# Substitutions in a nanobody against a Pseudoclavibacter DUF3107 protein

The target is a DUF3107 domain-containing protein from Pseudoclavibacter, possibly one domain of it, and the binder is a nanobody (VHH). Every structure and binding outcome described here is computed, not measured.

Target sequence: MEVRIGIKHAPRELSFETDLTKDDFERIIEEAVEKDAAIVKLHDSKSRSYLVATASILYVELSGDQARRVGFIA

Starting design: QVQLVESGGGLVQAGGTLKLSCAASGSIDRIIHMAWYRQAPGKQRELVASILSSGRINYADSVKGRFTISKDNAENTLYLRMNSLKPEDTAVYYCKAIIYGRRVYRFYWGQGTQVTVSS

In silico complex, binder last:
């Protein structure tokens, strides 16, 4: 699943692939919000970690397919 | 586009009651999460109460037993009933919503409503 995160004041989206289901990813976001976490820690499919300020999130887009990103030919 | 509009704030004496409302309007597909936050002068914004799409409700320890969060799904309106108000509850109260549609979770904040509790 591909994840795109719009971040306040950032010039570009944060984009990565995850092995999580939509429901698992939603649970991570909801838990961070429930706990009033200042930072949410996310992991991509290659075990890289991203630390995102929760207050800076404008949107999170989820794609269920492995479609090409940003028009690149694979 | 979604807008969140808070109302119901004001000046109240200690021990009093207020009911805050947050009306969500616009292209609302599915509300995942709604919450009340507050920010007192010189302090960081803090969570007051939240309600998840699952129905799970959480309260800050400082408001448990005094505040009640509820949501009207038909009107897309979040409420906070505040009883036994204390001067420490004085703050700007903000509504937050996470809304899902077209594979996007969007995070919305209202502009806030002032609550002032006099001793």
């Amino acid at each position: 699943m591909e994840v795109r995160i719009g971040i306040k004041h950032a010039p570009r989206e944060l984009s990565f692939e995850t092995d999580l289901t939509k429901d698992d990813f939603e649970r991570i976001i909801e838990e961070a919000v429930e706990k009033d976490a200042a930072i949410v820690k996310l992991h991509d499919s290659k075990s890289r970690s991203y630390l995102v300020a929760t207050a800076s999130i404008l949107y999170v887009e989820l794609s269920g397919d492995q479609a090409r990103r940003v028009g690149f030919i694979a | 586009q979604v807008q969140l509009v808070e109302s119901g704030g004001g000046l109240v004496q200690a021990g009093g009651t207020l009911k805050l409302s947050c009306a969500a309007s616009g292209s609302i597909d599915r509300i995942i999460h709604m919450a009340w936050y507050r920010q007192a002068p010189g302090k960081q914004r803090e969570l007051v109460a939240s309600i998840l799409s699952s129905g799970r409700i959480n309260y800050a320890d400082s408001v448990k037993g005094r505040f009640t969060i509820s949501k009207d799904n038909a009107e897309n309106t979040l409420y906070l009933r505040m009883n036994s108000l204390k001067p420490e509850d004085t703050a700007v109260y903000y509504c937050k919503a996470i809304i899902y549609g077209r594979r996007v979770y969007r995070f919305y904040w209202g502009q806030g409503t002032q609550v002032t509790v006099s001793s």

Numbering runs sequentially along each chain and follows no antibody scheme. Substitutions are always in the binder, and target residues are labelled as such.

The starting design sits across a helical face of the target and a neighbouring strand. In CDR1, R30 lies near the like-charged target K22, and H33 rests on target V33. In CDR2, L52 packs against target E30, while R56 and N58 engage target E34 through a salt bridge and a hydrogen bond, respectively. Framework L47 touches target loop residue D36.

CDR3 runs along the strand, with R103, Y105 and F107 making backbone hydrogen bonds to target L62, V60 and L58, and V104 lying on target Y59 and E61. It also reaches the helical face, where I98 meets target V33, Y100 meets target K22, and Y105 hydrogen-bonds to target E26. Each candidate is made from the running best, initially this design.

1. H33Y brings a large predicted gain in complex formation and becomes the running best. Both histidine and tyrosine pack on target V33. The larger ring may cover that hydrophobic side chain more fully, but the contacts alone do not explain the size of the gain.

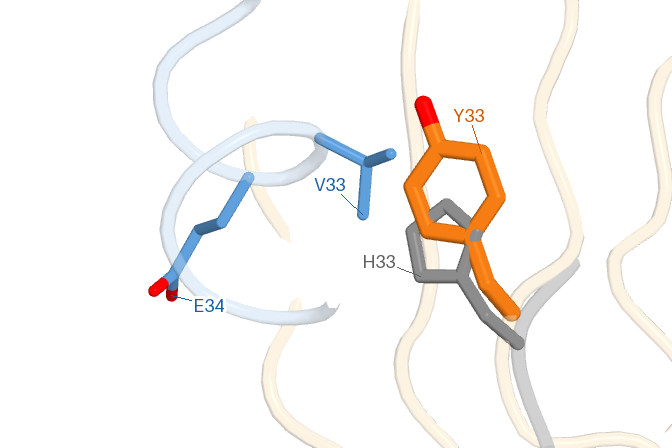
H33Y beside target V33 and E34, with the old side chain gray, the new one orange and target residues blue. The close-ups each come from a single predicted structure, whose polar contacts are dashed; only those that persist from model to model count as bonds in the text.

2. For the Y105F candidate, predicted binding strength shrinks sharply, and it is set aside. The ring stays on target E26, I29 and V60, but loses its hydrogen bond to target E26 and its contact with target L62. Binder Y100 now bonds to target E26, while R30 loses a salt bridge to it. Removing the hydroxyl seems to unsettle the network around this glutamate.

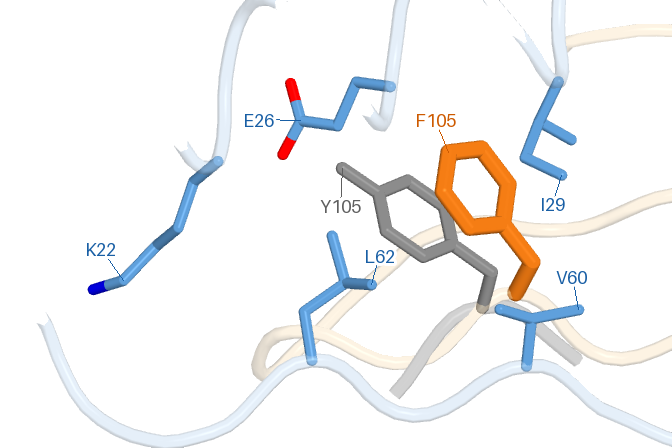
Y105F with target K22, E26, I29, V60 and L62.

3. Given R30E, the model expects greatly diminished binding, so arginine stays. R30 lies near target K22 but also pairs with target E26, whereas the glutamate finds no steady partner. Binder L52 and Y105 lose some packing too. Here, relieving the repulsion apparently does not repay the lost salt bridge.

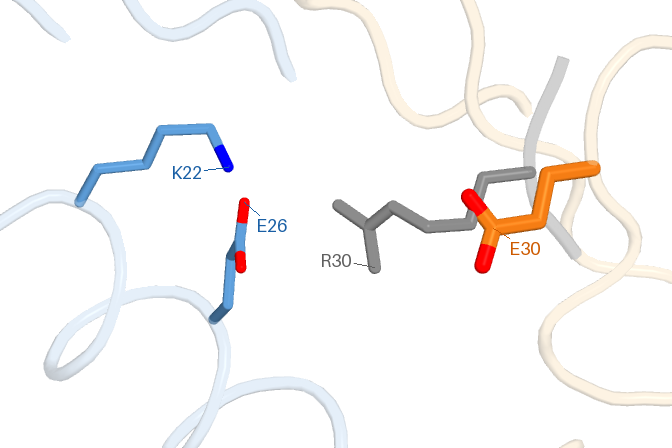
R30E with target K22 and E26.

4. R30E+L52I+Y100F is predicted to bind much more weakly than the running best and is dropped. Binder E30 again lacks a partner. I52 keeps contact with target E34 but not target E30, and F100 rests on target K22 as tyrosine does. The added substitutions do not rescue the charge reversal.

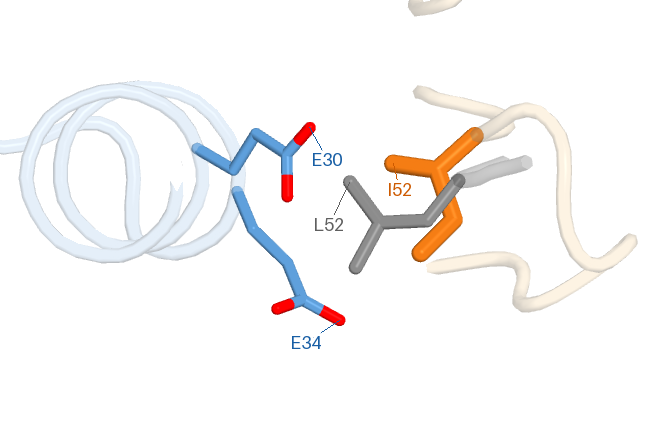
L52I with target E30 and E34.

5. As far as predicted binding goes, R30E+Y100F+Y105F is beneficial, and it becomes the running best. Binder E30 now forms a salt bridge with target K22, despite lying near target E26. F100 stays on target K22. F105 gives up the hydrogen bond to target E26 and the contact with target L62, but adds packing on target K22 and F25, while F107 gains target I29.

Two of these substitutions are costly alone, so the gain belongs to the combination. Plausibly, a polar arrangement centred on target E26 gives way to one built on target K22 and hydrophobic packing.

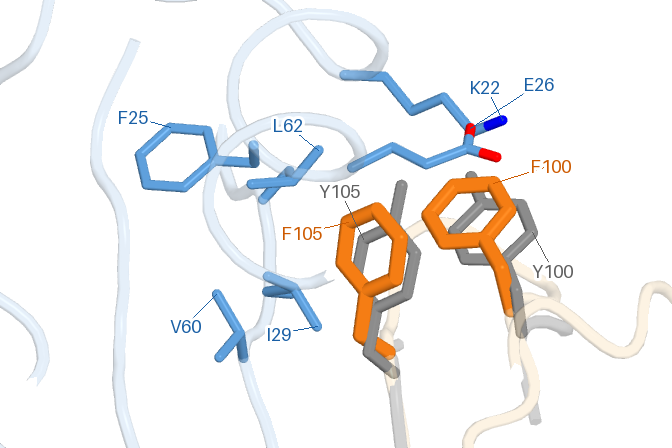
Y105F and Y100F with target K22, F25, E26, I29, V60 and L62.

6. Against the running best, L52N+S53K+F107I likely loses by a wide margin in predicted binding and is discarded. N52 hydrogen-bonds to target E30 but leaves target E34, and K53 pairs with target E26 while approaching the like-charged target K22. I107 only grazes the target, losing phenylalanine's packing on target I29, I57 and L58 and its backbone bond. The new polar contacts may be poor compensation for that anchor.

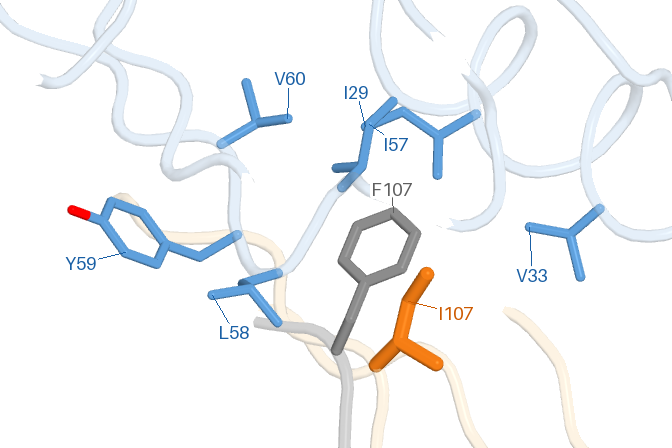
F107I with target I29, V33, I57, L58, Y59 and V60.

7. Y33W+L52I+F107L causes a large predicted loss and is not kept. W33 still packs on target V33, and I52 holds target E34 but not target E30. L107, like isoleucine, makes little contact and loses the backbone bond to target L58. This suggests that an aliphatic side chain cannot replace the ring, though neither candidate isolates position 107.

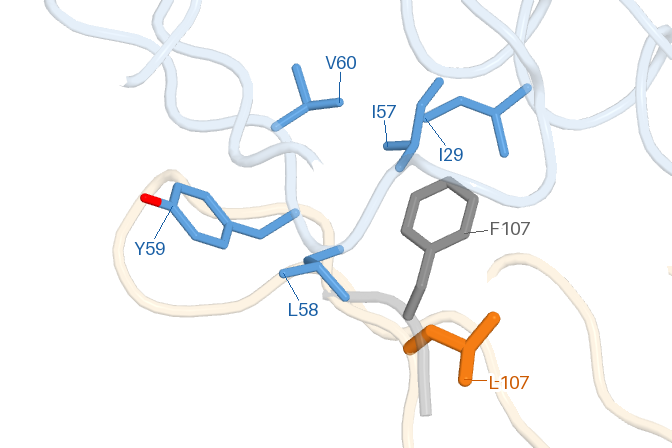
F107L with target I29, I57, L58, Y59 and V60.

8. With F105M, the expected strength of binding falls steeply, so phenylalanine remains. The ring spans target K22, F25, E26, I29 and V60, whereas the methionine candidate cannot be placed reliably on the target. A flexible chain probably fills this space between helix and strand less well than a broad, rigid ring.

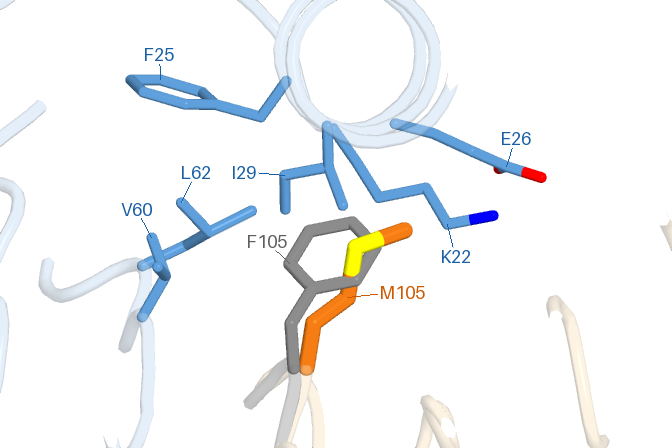
F105M laid onto the earlier design's pose, with target K22, F25, E26, I29, V60 and L62.

9. Given I32H+L52H+V104F, the model expects far poorer binding, and the candidate is rejected. In the running best, I32 packs on target E26 and E30, L52 on target E30 and E34, and V104 on target Y59 and E61. Rings may crowd these sites, but without a trustworthy arrangement of the complex, no one substitution can be blamed.

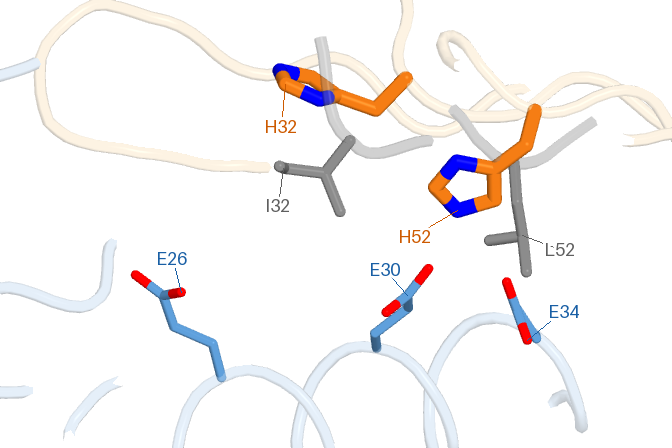
L52H and I32H with target E26, E30 and E34.

10. Compared with the running best, I32L+Y33I+F105L binds much more weakly in the prediction and is dropped. L32 preserves the earlier contacts, and I33 extends from target V33 to target I29 and E30. L105 keeps its backbone bond to target V60 but none of the ring's packing, and binder E30 loses its salt bridge to target K22. These losses probably outweigh the additions.

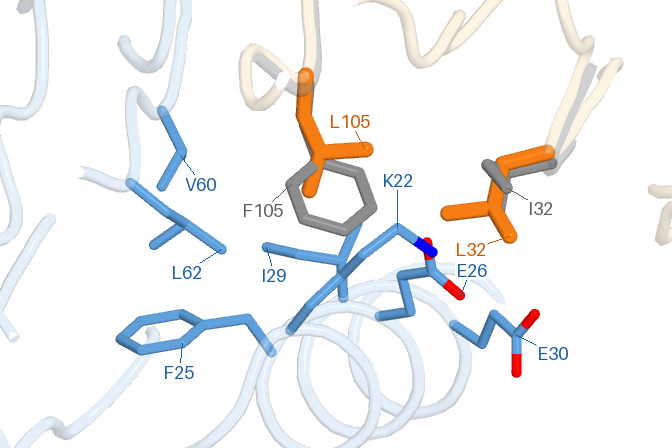
F105L and I32L with target K22, F25, E26, I29, E30, V60 and L62.

11. I32R+F105Y+F107I is strongly detrimental to predicted binding and is not carried forward. No dependable placement emerges. Arginine might seem suited to target E26 and E30, where I32 packs, but it arrives with changes to both rings along the target strand, so its own effect is unknown.

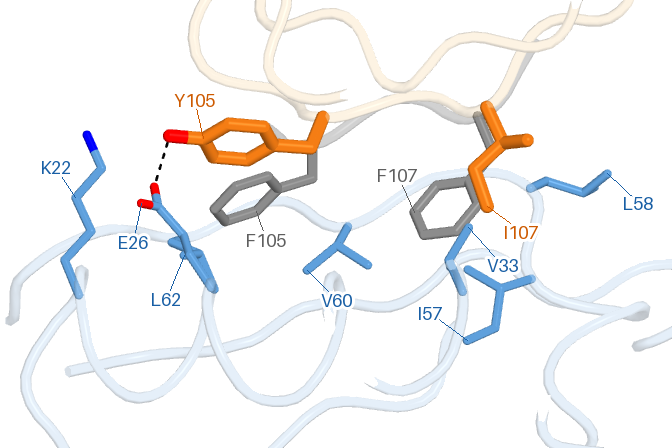
F105Y and F107I with target K22, E26, V33, I57, L58, V60 and L62.

12. E30D+R103K+R106E likely loses heavily to the running best in modelled binding and is set aside. Beforehand, binder E30 pairs with target K22, R103 bonds to the backbone of target L62, and R106 merely brushes target L58 and Y59. The shorter aspartate may not reach the lysine, but the candidate's position is too uncertain to tell.

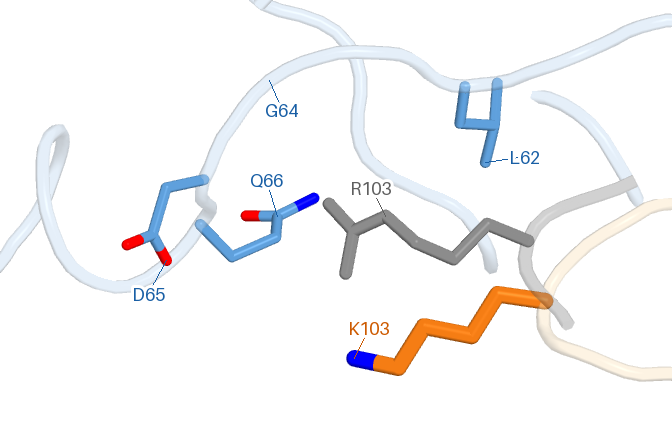
R103K laid onto the earlier design's pose, with target L62, G64, D65 and Q66.

13. Y33H produces a large loss in predicted complex formation, so tyrosine stays. Histidine still packs on target V33, and binder N58 even gains a bond to the backbone of target E34. The contacts do not account for the result, but tyrosine now outperforms histidine in two backgrounds.

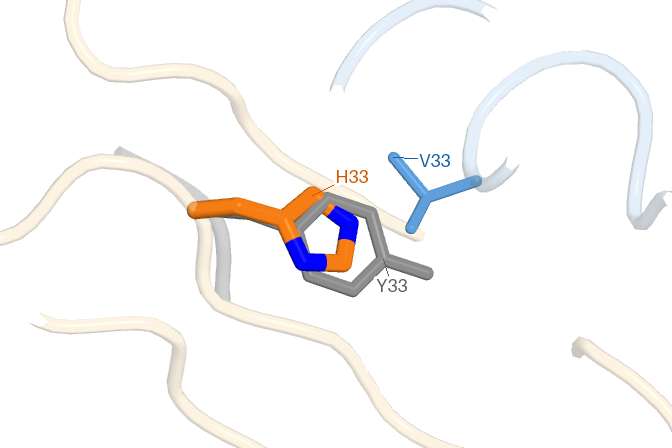
Y33H with target V33.

14. For E30D+R103G+F105L, computed binding strength drops far, and the candidate is discarded. It has no well-defined position on the target. The substitutions shorten the partner of target K22, make the backbone more flexible opposite target L62, and remove the ring beside target F25 and I29. Any of these could contribute.

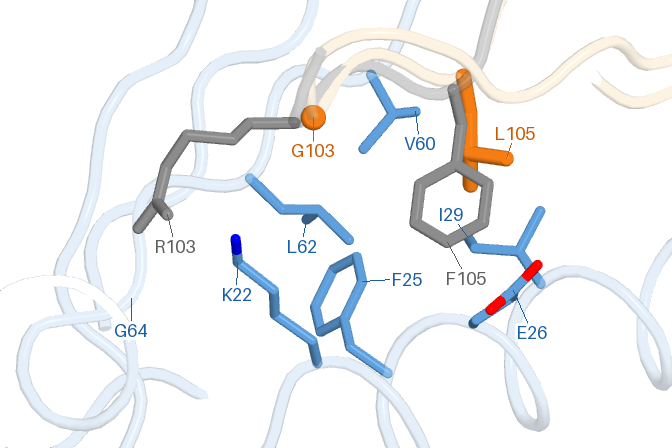
F105L and R103G with target K22, F25, E26, I29, V60, L62 and G64.

15. Given V104I, the model expects essentially unaltered binding, and valine is retained. Both side chains pack on target Y59 and E61, though binder L52 loses contact with target E34. The site appears to accept the extra carbon without profiting from it.

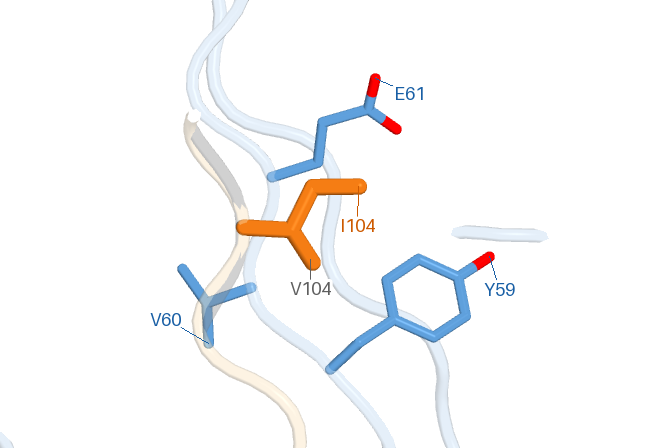
V104I with target Y59, V60 and E61.

16. Y33V+L52I+G101T is predicted to bind tighter than the running best and takes its place. Binder V33 packs on target E30 as well as target V33, and I52 retains target E30 and E34. T101, like glycine, makes no lasting contact. Elsewhere, framework L47 gains target V33 and E34, and S53 hydrogen-bonds to target E26. The nanobody may settle more closely against the helix, but the credit cannot be divided among the substitutions.

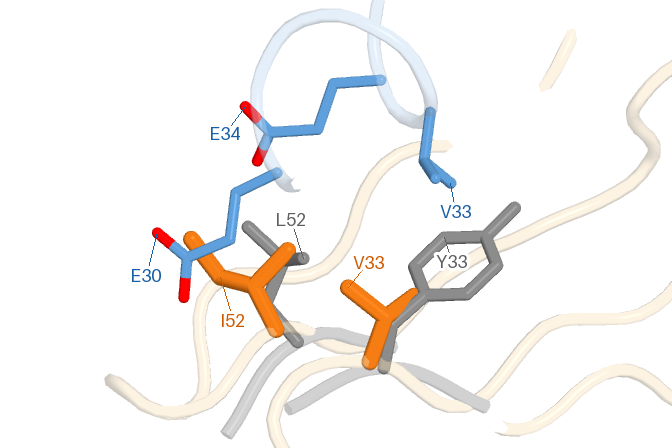
L52I and Y33V with target E30, V33 and E34.

17. For predicted binding, V33R+F100Y+F105Y is highly detrimental, and it is rejected. The complex has no reliable arrangement. A long, charged side chain replaces the valine lying on target E30 and V33, while hydroxyls return to the rings beside target K22. The added bulk and polarity may not suit these packed surfaces.

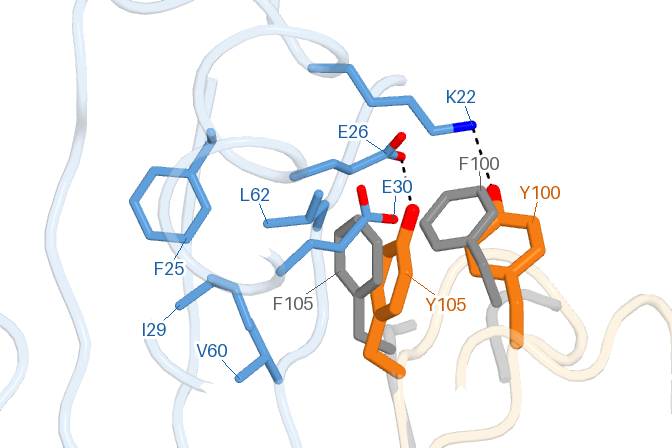
F105Y and F100Y with target K22, F25, E26, I29, E30, V60 and L62.

18. I32V+R103K+R106F likely ties with the running best on predicted binding and is not adopted. V32 still packs on target E26 and E30. K103 keeps the backbone bond to target L62 but loses the packing there, while F106 packs on target Y59, which arginine only skims. The substitutions may each matter little, or their effects may cancel.

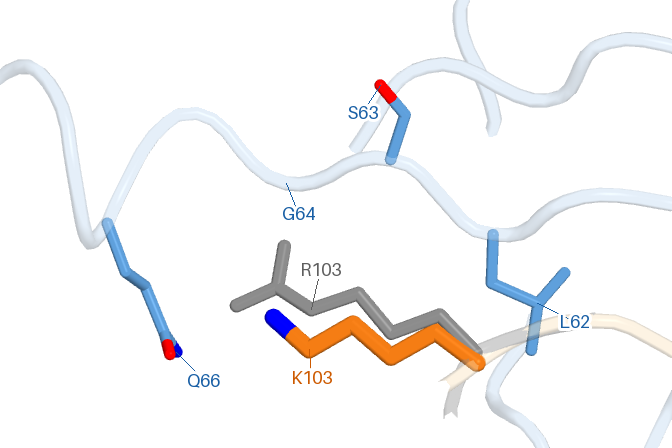
R103K with target L62, S63, G64 and Q66.

19. S53T+N58S+F105M brings a large predicted loss, leaving the running best unchanged. T53 bonds to target E30 but no longer to target E26, and S58 loses the bond to the backbone of target E34. M105 keeps its backbone bond and touches target E26 and I29, but gives up packing on target K22, F25, V60 and L62. That fits methionine's poor showing alone, though the CDR2 losses may add to it.

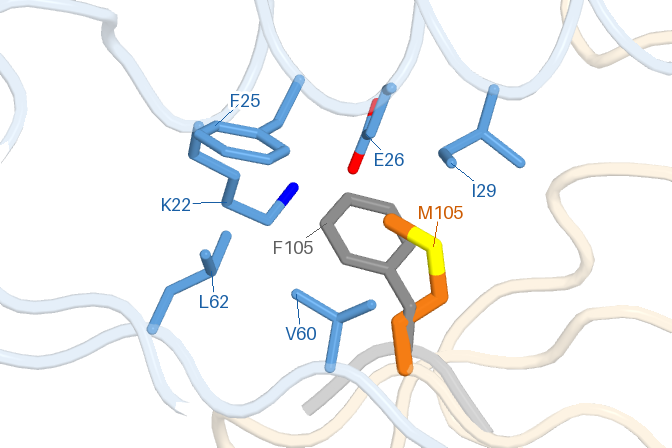
F105M with target K22, F25, E26, I29, V60 and L62.

The overall best is candidate 16, which differs from the start by R30E+H33V+L52I+Y100F+G101T+Y105F. It is predicted to bind far better than the starting design, and its interface is modelled with confidence.

Final design: QVQLVESGGGLVQAGGTLKLSCAASGSIDEIIVMAWYRQAPGKQRELVASIISSGRINYADSVKGRFTISKDNAENTLYLRMNSLKPEDTAVYYCKAIIFTRRVFRFYWGQGTQVTVSS

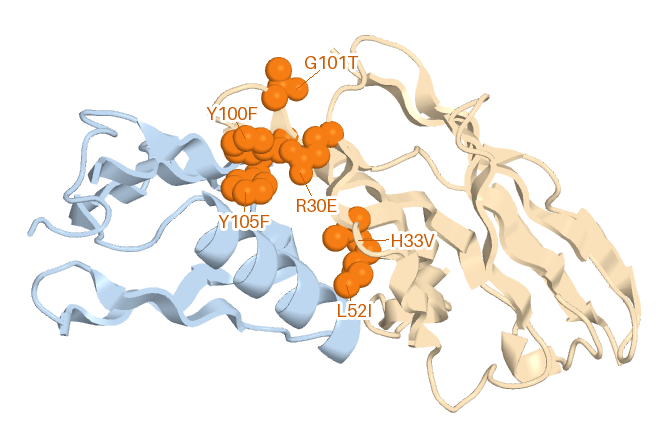
The whole final complex, with the target pale blue, the binder pale orange and side chains that differ from the start as orange spheres.

The predictions favor a binder whose CDR3 pairs with the target strand through backbone bonds at positions 103, 105 and 107, and lays aromatic rings between strand and helix. F105 covers target K22, F25, E26, I29, V60 and L62, while F107 covers target I29, I57 and L58. Every candidate with an aliphatic residue at either position fares much worse, though only F105M is tested alone. Positions 103, 104 and 106 appear more tolerant.

Along the helix, the predictions favor compact hydrophobic side chains at binder positions 32, 33 and 52, against target E26, E30, V33 and E34, supported by framework L47. Tyrosine also serves at position 33, whereas histidine is best avoided. S53, R56 and N58 supply polar partners for the target's glutamates.

Near target K22, the predictions favor binder E30, F100 and F105 as a set. Avoid introducing that glutamate or removing the hydroxyl at position 105 in isolation, and be wary of exchanging ring packing for new polar contacts.